# Nanobody substitutions against an SMc04008-like domain

The target is an SMc04008-like domain-containing protein from Erythrobacteraceae.

Target sequence: MDTNTDTLDQLPDDVAAAAFRRLVRHLQHRHDAQNIDLMGLSGFCRNCLADWILDAGFEGDKADARELIHGMPQNEWKATRQTPATDEQLARMKESVAKNRVE

Starting nanobody: QVQLQESGGGLVQPGGSLRLSCAASGRTYGILFMSWFRQAPGKEREFVATASWSVDEDFYADSVQGRFTVSRDNAKNTVYLQMNSLKPEDTAVYYCAIEKMLRSGPTRVYWGQGTQVTVSS

The two are predicted to dock like this:
Amino acid sequence: MDTNTDTLDQLPDDVAAAAFRRLVRHLQHRHDAQNIDLMGLSGFCRNCLADWILDAGFEGDKADARELIHGMPQNEWKATRQTPATDEQLARMKESVAKNRVE
Amino acid sequence: QVQLQESGGGLVQPGGSLRLSCAASGRTYGILFMSWFRQAPGKEREFVATASWSVDEDFYADSVQGRFTVSRDNAKNTVYLQMNSLKPEDTAVYYCAIEKMLRSGPTRVYWGQGTQVTVSS
Repeated sequence: MDTNTDTLDQLPDDVAAAAFRRLVRHLQHRHDAQNIDLMGLSGFCRNCLADWILDAGFEGDKADARELIHGMPQNEWKATRQTPATDEQLARMKESVAKNRVE
Repeated sequence: QVQLQESGGGLVQPGGSLRLSCAASGRTYGILFMSWFRQAPGKEREFVATASWSVDEDFYADSVQGRFTVSRDNAKNTVYLQMNSLKPEDTAVYYCAIEKMLRSGPTRVYWGQGTQVTVSS
């Protein structure tokens, strides 16, 4: 999987799992941090984390994974936490995601 | 290992409507955007519309704003392009594209084969 011999391999699986759960719980707590702003800053967001656990073998569909990562169903998140995107947020997201590309 | 299939193209009279579909299959996790582009004979490929799955926002080229609408079916990994009030200038091959995050972290763009839309009286 990771072929770097001395970097991320230094984390035992149980340590990595504990740290990941802490990250997710922190993001659930910080519901003021909009997914579009996370995308604009770093090129990924909570929905990306949901896709990562699915790709790693999580048993469930996209809705199940998104609910796990957000700590509530996606329709509830949209209704109670998500704000409409501004043009500036969209522009920042597009620029940030372009930096993720290979080639 | 992701495949895109466009469908729904055809011949329509000016003022008419068509609905295009783009279905993603295979390794579909990590899709950030599903977008529509079009290319008319002798012209460069141009952006039409995007459905952003990552943040649930849609955006459009000025030339189609108000006439075209994207929508999504998350369960089917499918994006639709509803094209209303069609004009002869909309005649083109329409391509679906996805921007998908790889396991290593970077993204890659994948293209479908295209579907022909012809607007003619």

All structures and binding changes here are computed from modelled interfaces rather than measured.

## E57D

The CDR2 substitution E57D is predicted to impair binding. The glutamate hydrogen-bonds to the backbone of target A85 and rests against A85 and L90, whereas aspartate only grazes A85. The charge is conserved, so lost reach is the likely cause. The starting nanobody remains the incumbent, the best design so far.

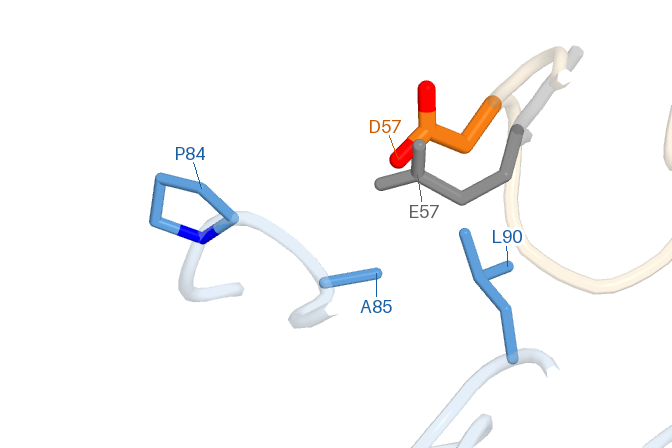
E57D near target A85 and L90, with the old side chain gray, the new one orange and target residues blue. These views use one predicted model apiece and draw its polar contacts as dashes; the description keeps to bonds found in a majority of the models.

## S54Y and V55L

Together, S54Y and V55L in CDR2 give a predicted loss. In the incumbent, S54 lies against target M39 and hydrogen-bonds through its backbone to target N47, while V55 nestles among target N35, I36 and M93. The mutant cannot be placed reliably, so crowding by the larger side chains is only a conjecture.

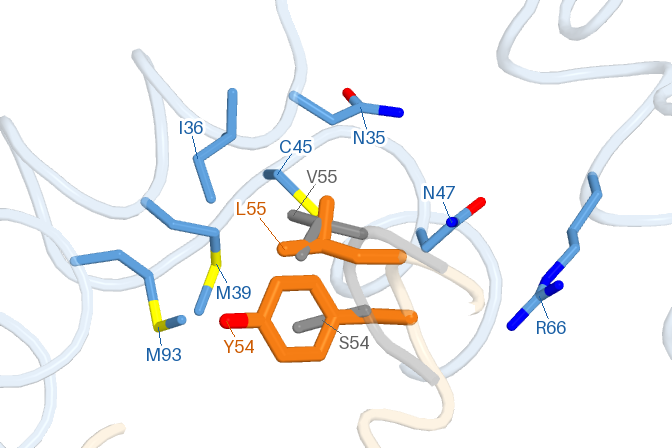
S54Y and V55L with target N35, I36, M39, N47 and M93.

## S54F

S54F alone is computed to be unfavorable. The ring meets target M39 and M93, but the backbone hydrogen bond to target N47 disappears, and binder V55 loses its hold on M93. Phenylalanine appears to gain its contact at its neighbor's expense.

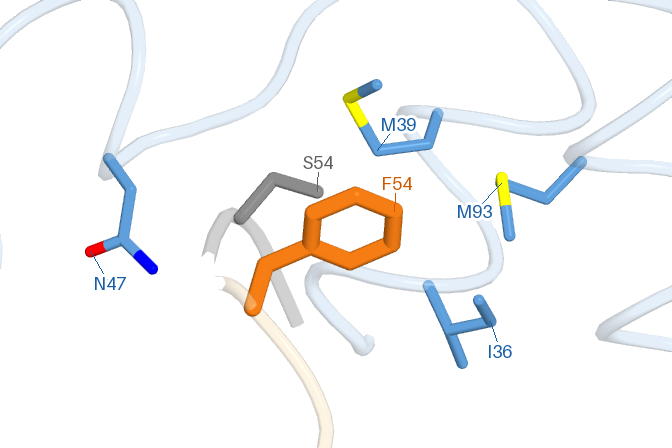
S54F among target I36, M39, N47 and M93.

## R27K, S54L and R103P

Predicted binding is reduced by R27K, S54L and R103P, and the mutant's placement is uncertain. Binder R27 has no consistent partner in the incumbent, but R103 in CDR3 forms a salt bridge with target D55 and hydrogen-bonds to its backbone. Proline can do neither, and leucine adds bulk at binder position 54; either could contribute.

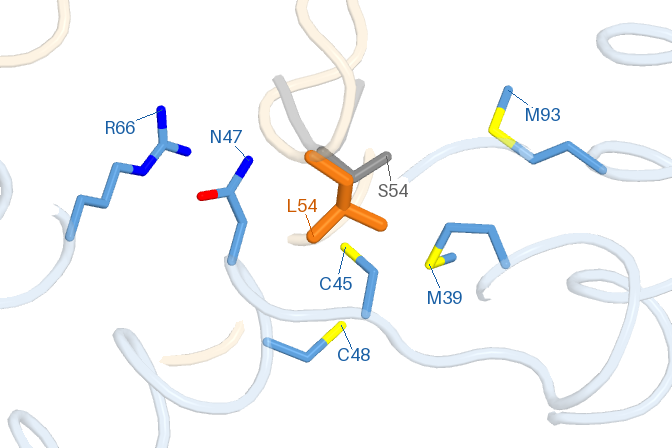
S54L beside target M39, N47 and R66.

## P106R and V109I

The CDR3 pair P106R and V109I is predicted to improve binding. Where proline rests only on target V102, arginine also lies along target N100 and hydrogen-bonds to the backbones of N100 and R101. Isoleucine settles against target R101, which valine merely brushes. Elsewhere, binder R27 gains a salt bridge to target D55, and binder L32 loosens from target V97. Both longer side chains plausibly help grip the target's tail, though their effects are not separated. This mutant becomes the incumbent.

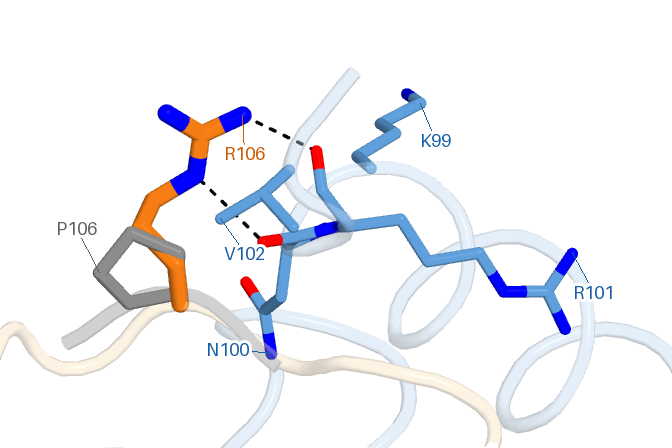
P106R along target N100, R101 and V102.

## E99S

The E99S mutant is inferior by the score. This CDR3 glutamate lies against target R101 and forms a salt bridge with it. Short, neutral serine manages only a glancing contact with target V97, which suggests that the charge pair matters.

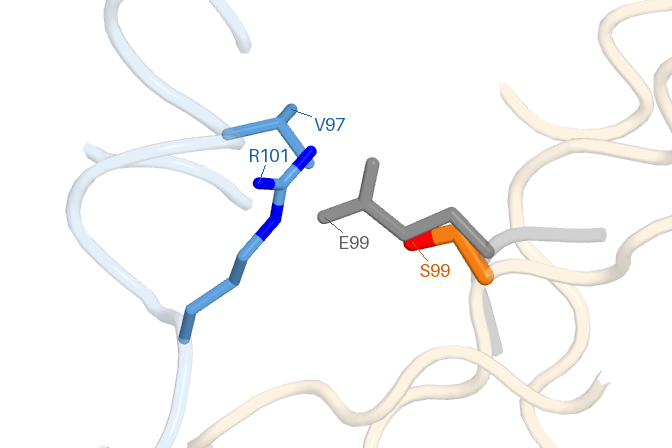
E99S near target V97 and R101.

## S52A

S52A in CDR2 brings a predicted gain and is carried forward. Serine and alanine both sit at the edge of contact with target M93, so direct interactions explain little. Binder V55 does gain packing against target M39, and removing the hydroxyl may help the loop settle on this nonpolar surface.

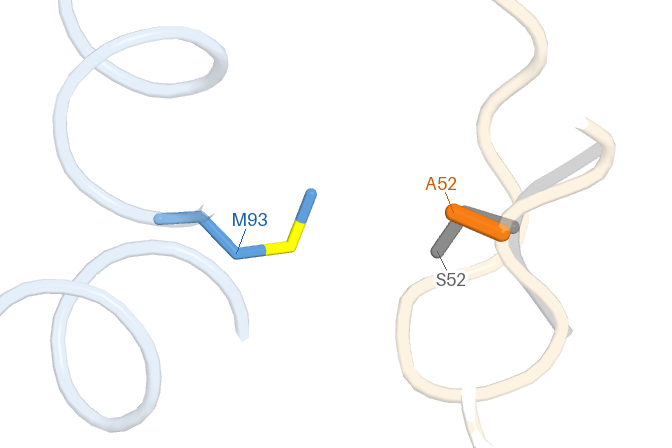
S52A beside target M93.

## F59L

With F59L in CDR2, predicted binding is essentially unchanged. Phenylalanine covers target L90 and K94 on a helix, while leucine keeps only L90. The K94 contact seems to contribute little, and the incumbent retains F59.

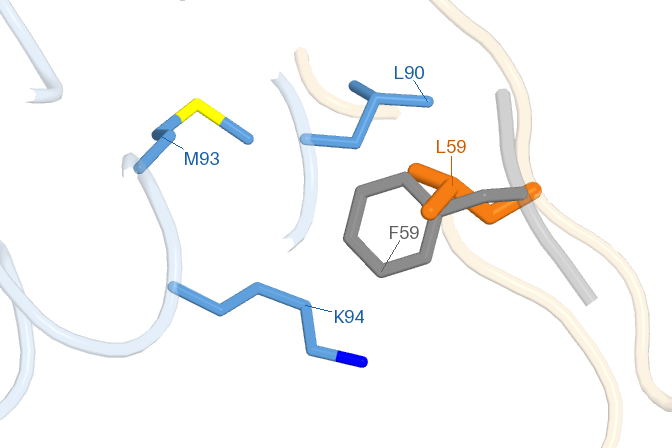
F59L facing target L90, M93 and K94.

## G105L

G105L in CDR3 causes a large predicted loss. Glycine just skims target N100, whereas leucine presses against target W52. Binder V55 gains a backbone hydrogen bond to target Q82, but binder E57 loses its packing on target L90. These changes in another loop suggest that the bulky side chain shifts how the nanobody sits.

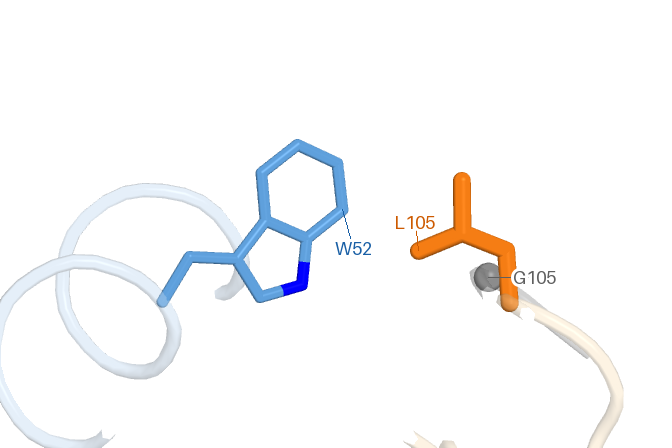
G105L next to target W52.

## F33Y, D56G and I109K

Combining F33Y, D56G and I109K is computed to be strongly unfavorable. Tyrosine in CDR1 keeps target M93 and V97 and adds K94. Glycine, however, exchanges a salt bridge with target R66 for a backbone hydrogen bond to target K78, and lysine puts a positive charge beside target R101. The poorer electrostatics probably outweigh new contacts made by binder L32 and T50.

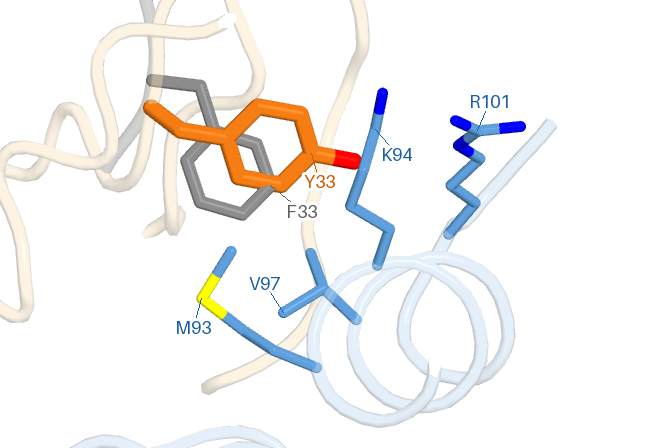
F33Y with target M93, K94 and V97.

## F33H, R103N and R108I

The mutant carrying F33H, R103N and R108I is inferior by the score. Histidine holds target V97 but not M93, asparagine gives up the salt bridge to target D55, and isoleucine loses the contact with target V102. Each substitution thins the interface, so none can be singled out.

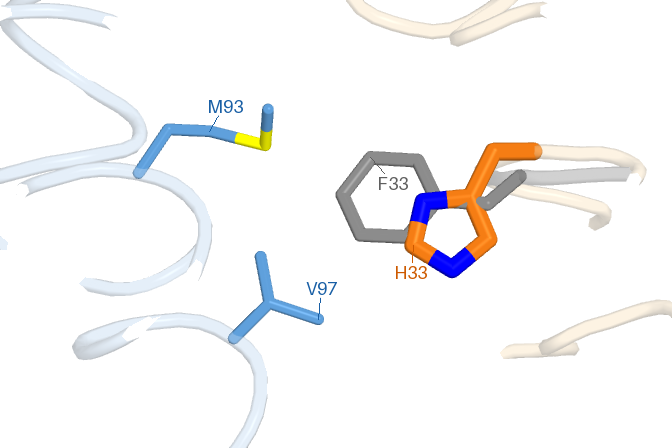
F33H near target M93 and V97.

## G30Y

In CDR1, G30Y is predicted to impair binding. Glycine scarcely reaches target D51, while tyrosine spreads over target D51, W52 and D55 and hydrogen-bonds to D55. As with G105L, binder E57 slips off target L90, so accommodating the ring may cost more than its contacts return.

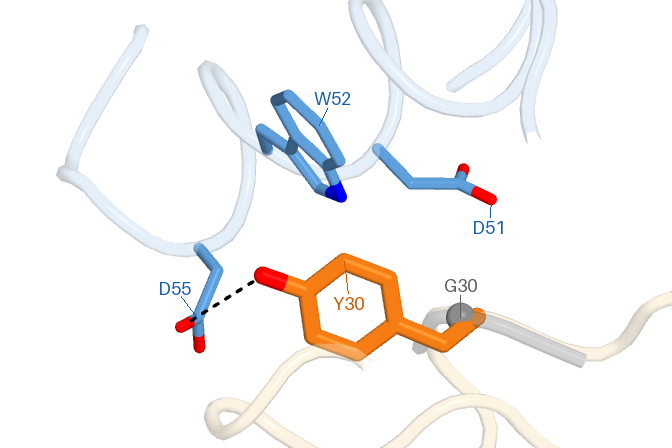
G30Y beside target D51, W52 and D55.

## F33M and M101I

Predicted binding is sharply reduced by F33M with M101I. The new methionine keeps target V97 but loses M93, and binder R103 no longer packs against target D55. Yet isoleucine in CDR3 retains target W52 and adds C48. The contacts do not readily explain so large an effect.

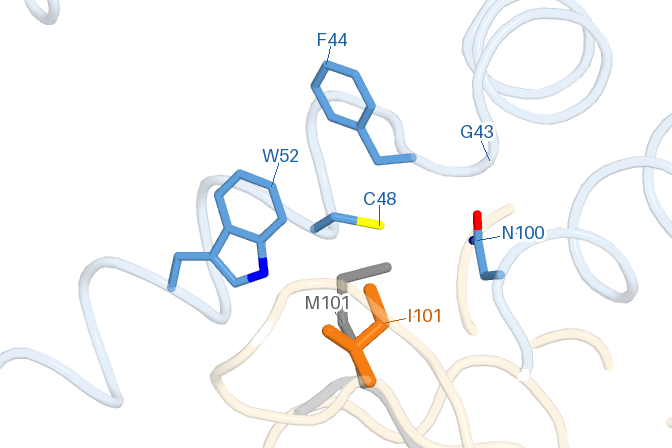
M101I among target F44, C48 and W52.

## L32V, F33M and D56Y

A large predicted loss follows from L32V, F33M and D56Y. Valine firms up a marginal contact with target V97, and methionine here preserves packing on target M93 and V97. Tyrosine leans on target K78 but forfeits the salt bridge to target R66. Losing that charge pair, or the ring of binder F33, may be responsible.

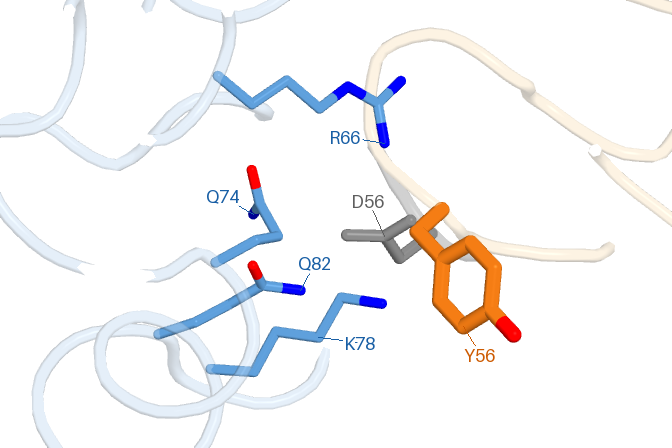
D56Y with target R66, K78 and Q82.

## V55N, D56P and R106S

V55N, D56P and R106S are together predicted to impair binding severely. No dependable model of the complex emerges. The substitutions remove a nonpolar side chain from target I36, M39 and M93, a negative charge from target R66, and an arginine from the target's tail; any of these could matter.

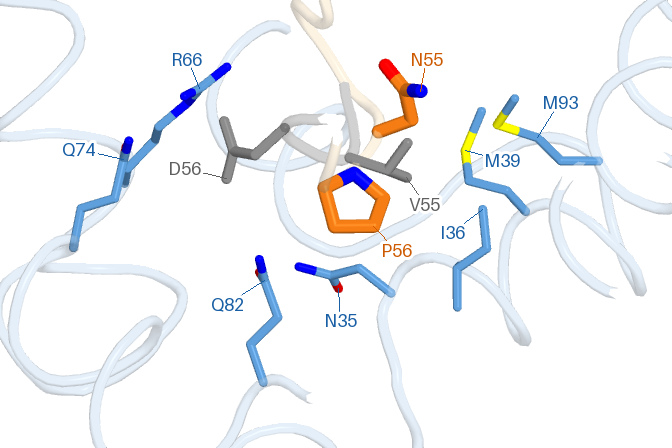
V55N and D56P near target I36, M39, R66 and M93.

## Y29I, S54R and I109V

The set Y29I, S54R and I109V is computed to be unfavorable. Binder position 29 shifts its contact from target D55 to D51, and valine largely withdraws from target R101. Arginine keeps the backbone hydrogen bond to target N47 and forms a salt bridge with target D51, but approaches the target's positive K62 and R66. Repulsion may offset the new pairing, and binder V55 also loses target M39.

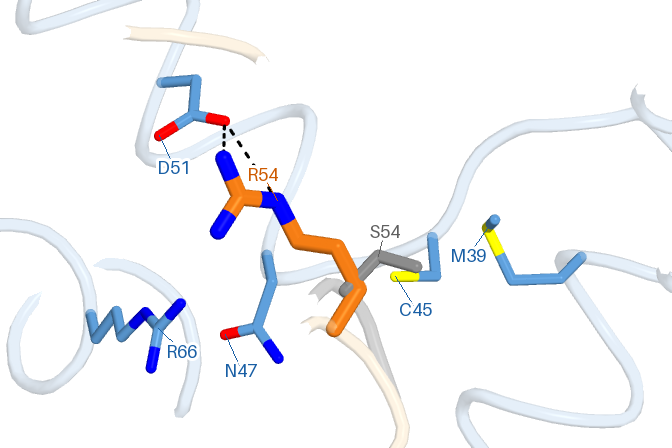
S54R among target N47, D51 and R66.

## W53L, S54A and S104T

The mutant with W53L, S54A and S104T is superior by the score and becomes the incumbent. Binder positions 53 and 54 keep their backbone hydrogen bonds to target R66 and N47, respectively, while position 104 has no consistent partner before or after. The contacts leave the gain unexplained, although smaller side chains may suit a stretch that interacts through its backbone.

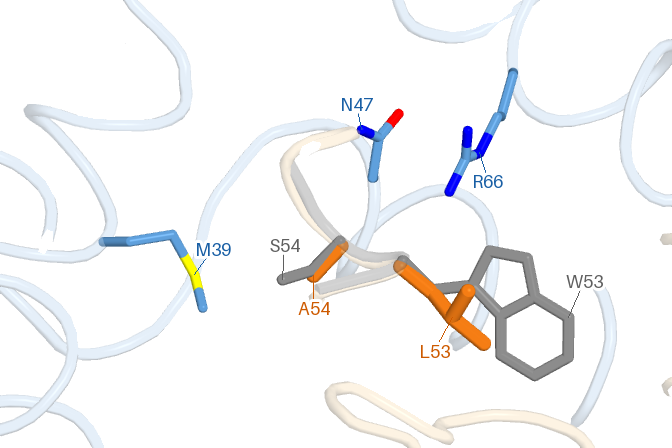
S54A and W53L with target M39, N47 and R66.

## G105S

G105S leaves predicted binding about the same and is not adopted. Serine lightly touches target W52 as well as N100, and binder M101 picks up target C48. Comparison with G105L suggests that there is room here for a small side chain only.

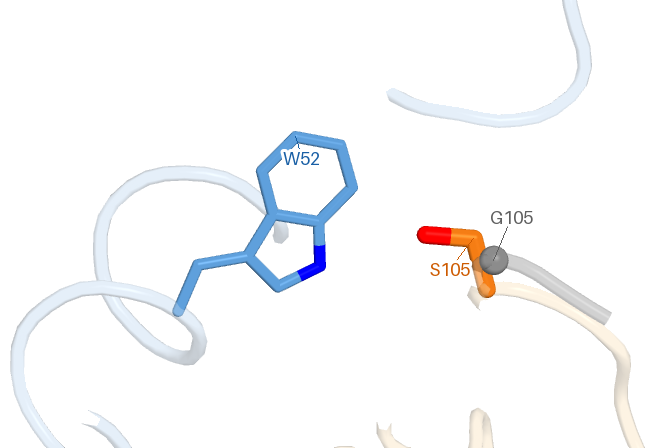
G105S near target W52.

## The resulting design

The best design overall carries S52A, W53L, S54A, S104T, P106R and V109I. It is far superior to the starting nanobody by the score, and its interface is predicted with confidence.

Final nanobody: QVQLQESGGGLVQPGGSLRLSCAASGRTYGILFMSWFRQAPGKEREFVATAALAVDEDFYADSVQGRFTVSRDNAKNTVYLQMNSLKPEDTAVYYCAIEKMLRTGRTRIYWGQGTQVTVSS

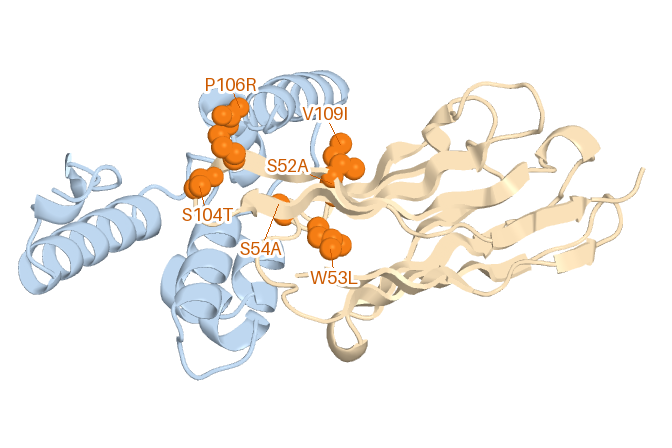
The final complex, with the target pale blue, the binder pale orange and side chains that differ from the start as orange spheres.

## What this target wants from a binder

The predictions favor complementary charges: binder D56 opposite target R66, binder E99 opposite target R101, and binder R27 and R103 around target D55. Of these, only E99 is tested alone. At binder position 57 they prefer glutamate, which is long enough to reach the backbone of target A85.

They also favor nonpolar cover, with binder V55 against target I36, M39 and M93, binder F33 against target M93 and V97, and binder M101 against target W52. Along the target's tail, they favor binder R106 and I109 together, flanking the backbone pairing made by binder T107. These side-chain preferences rest on combined substitutions.

Small residues are preferred at binder positions 30, 52, 54 and 105, while position 59 accepts phenylalanine or leucine. The predictions argue against broken salt bridges, lysine at binder position 109, and bulk at positions 30, 54 and 105, even when the larger side chain makes new contacts.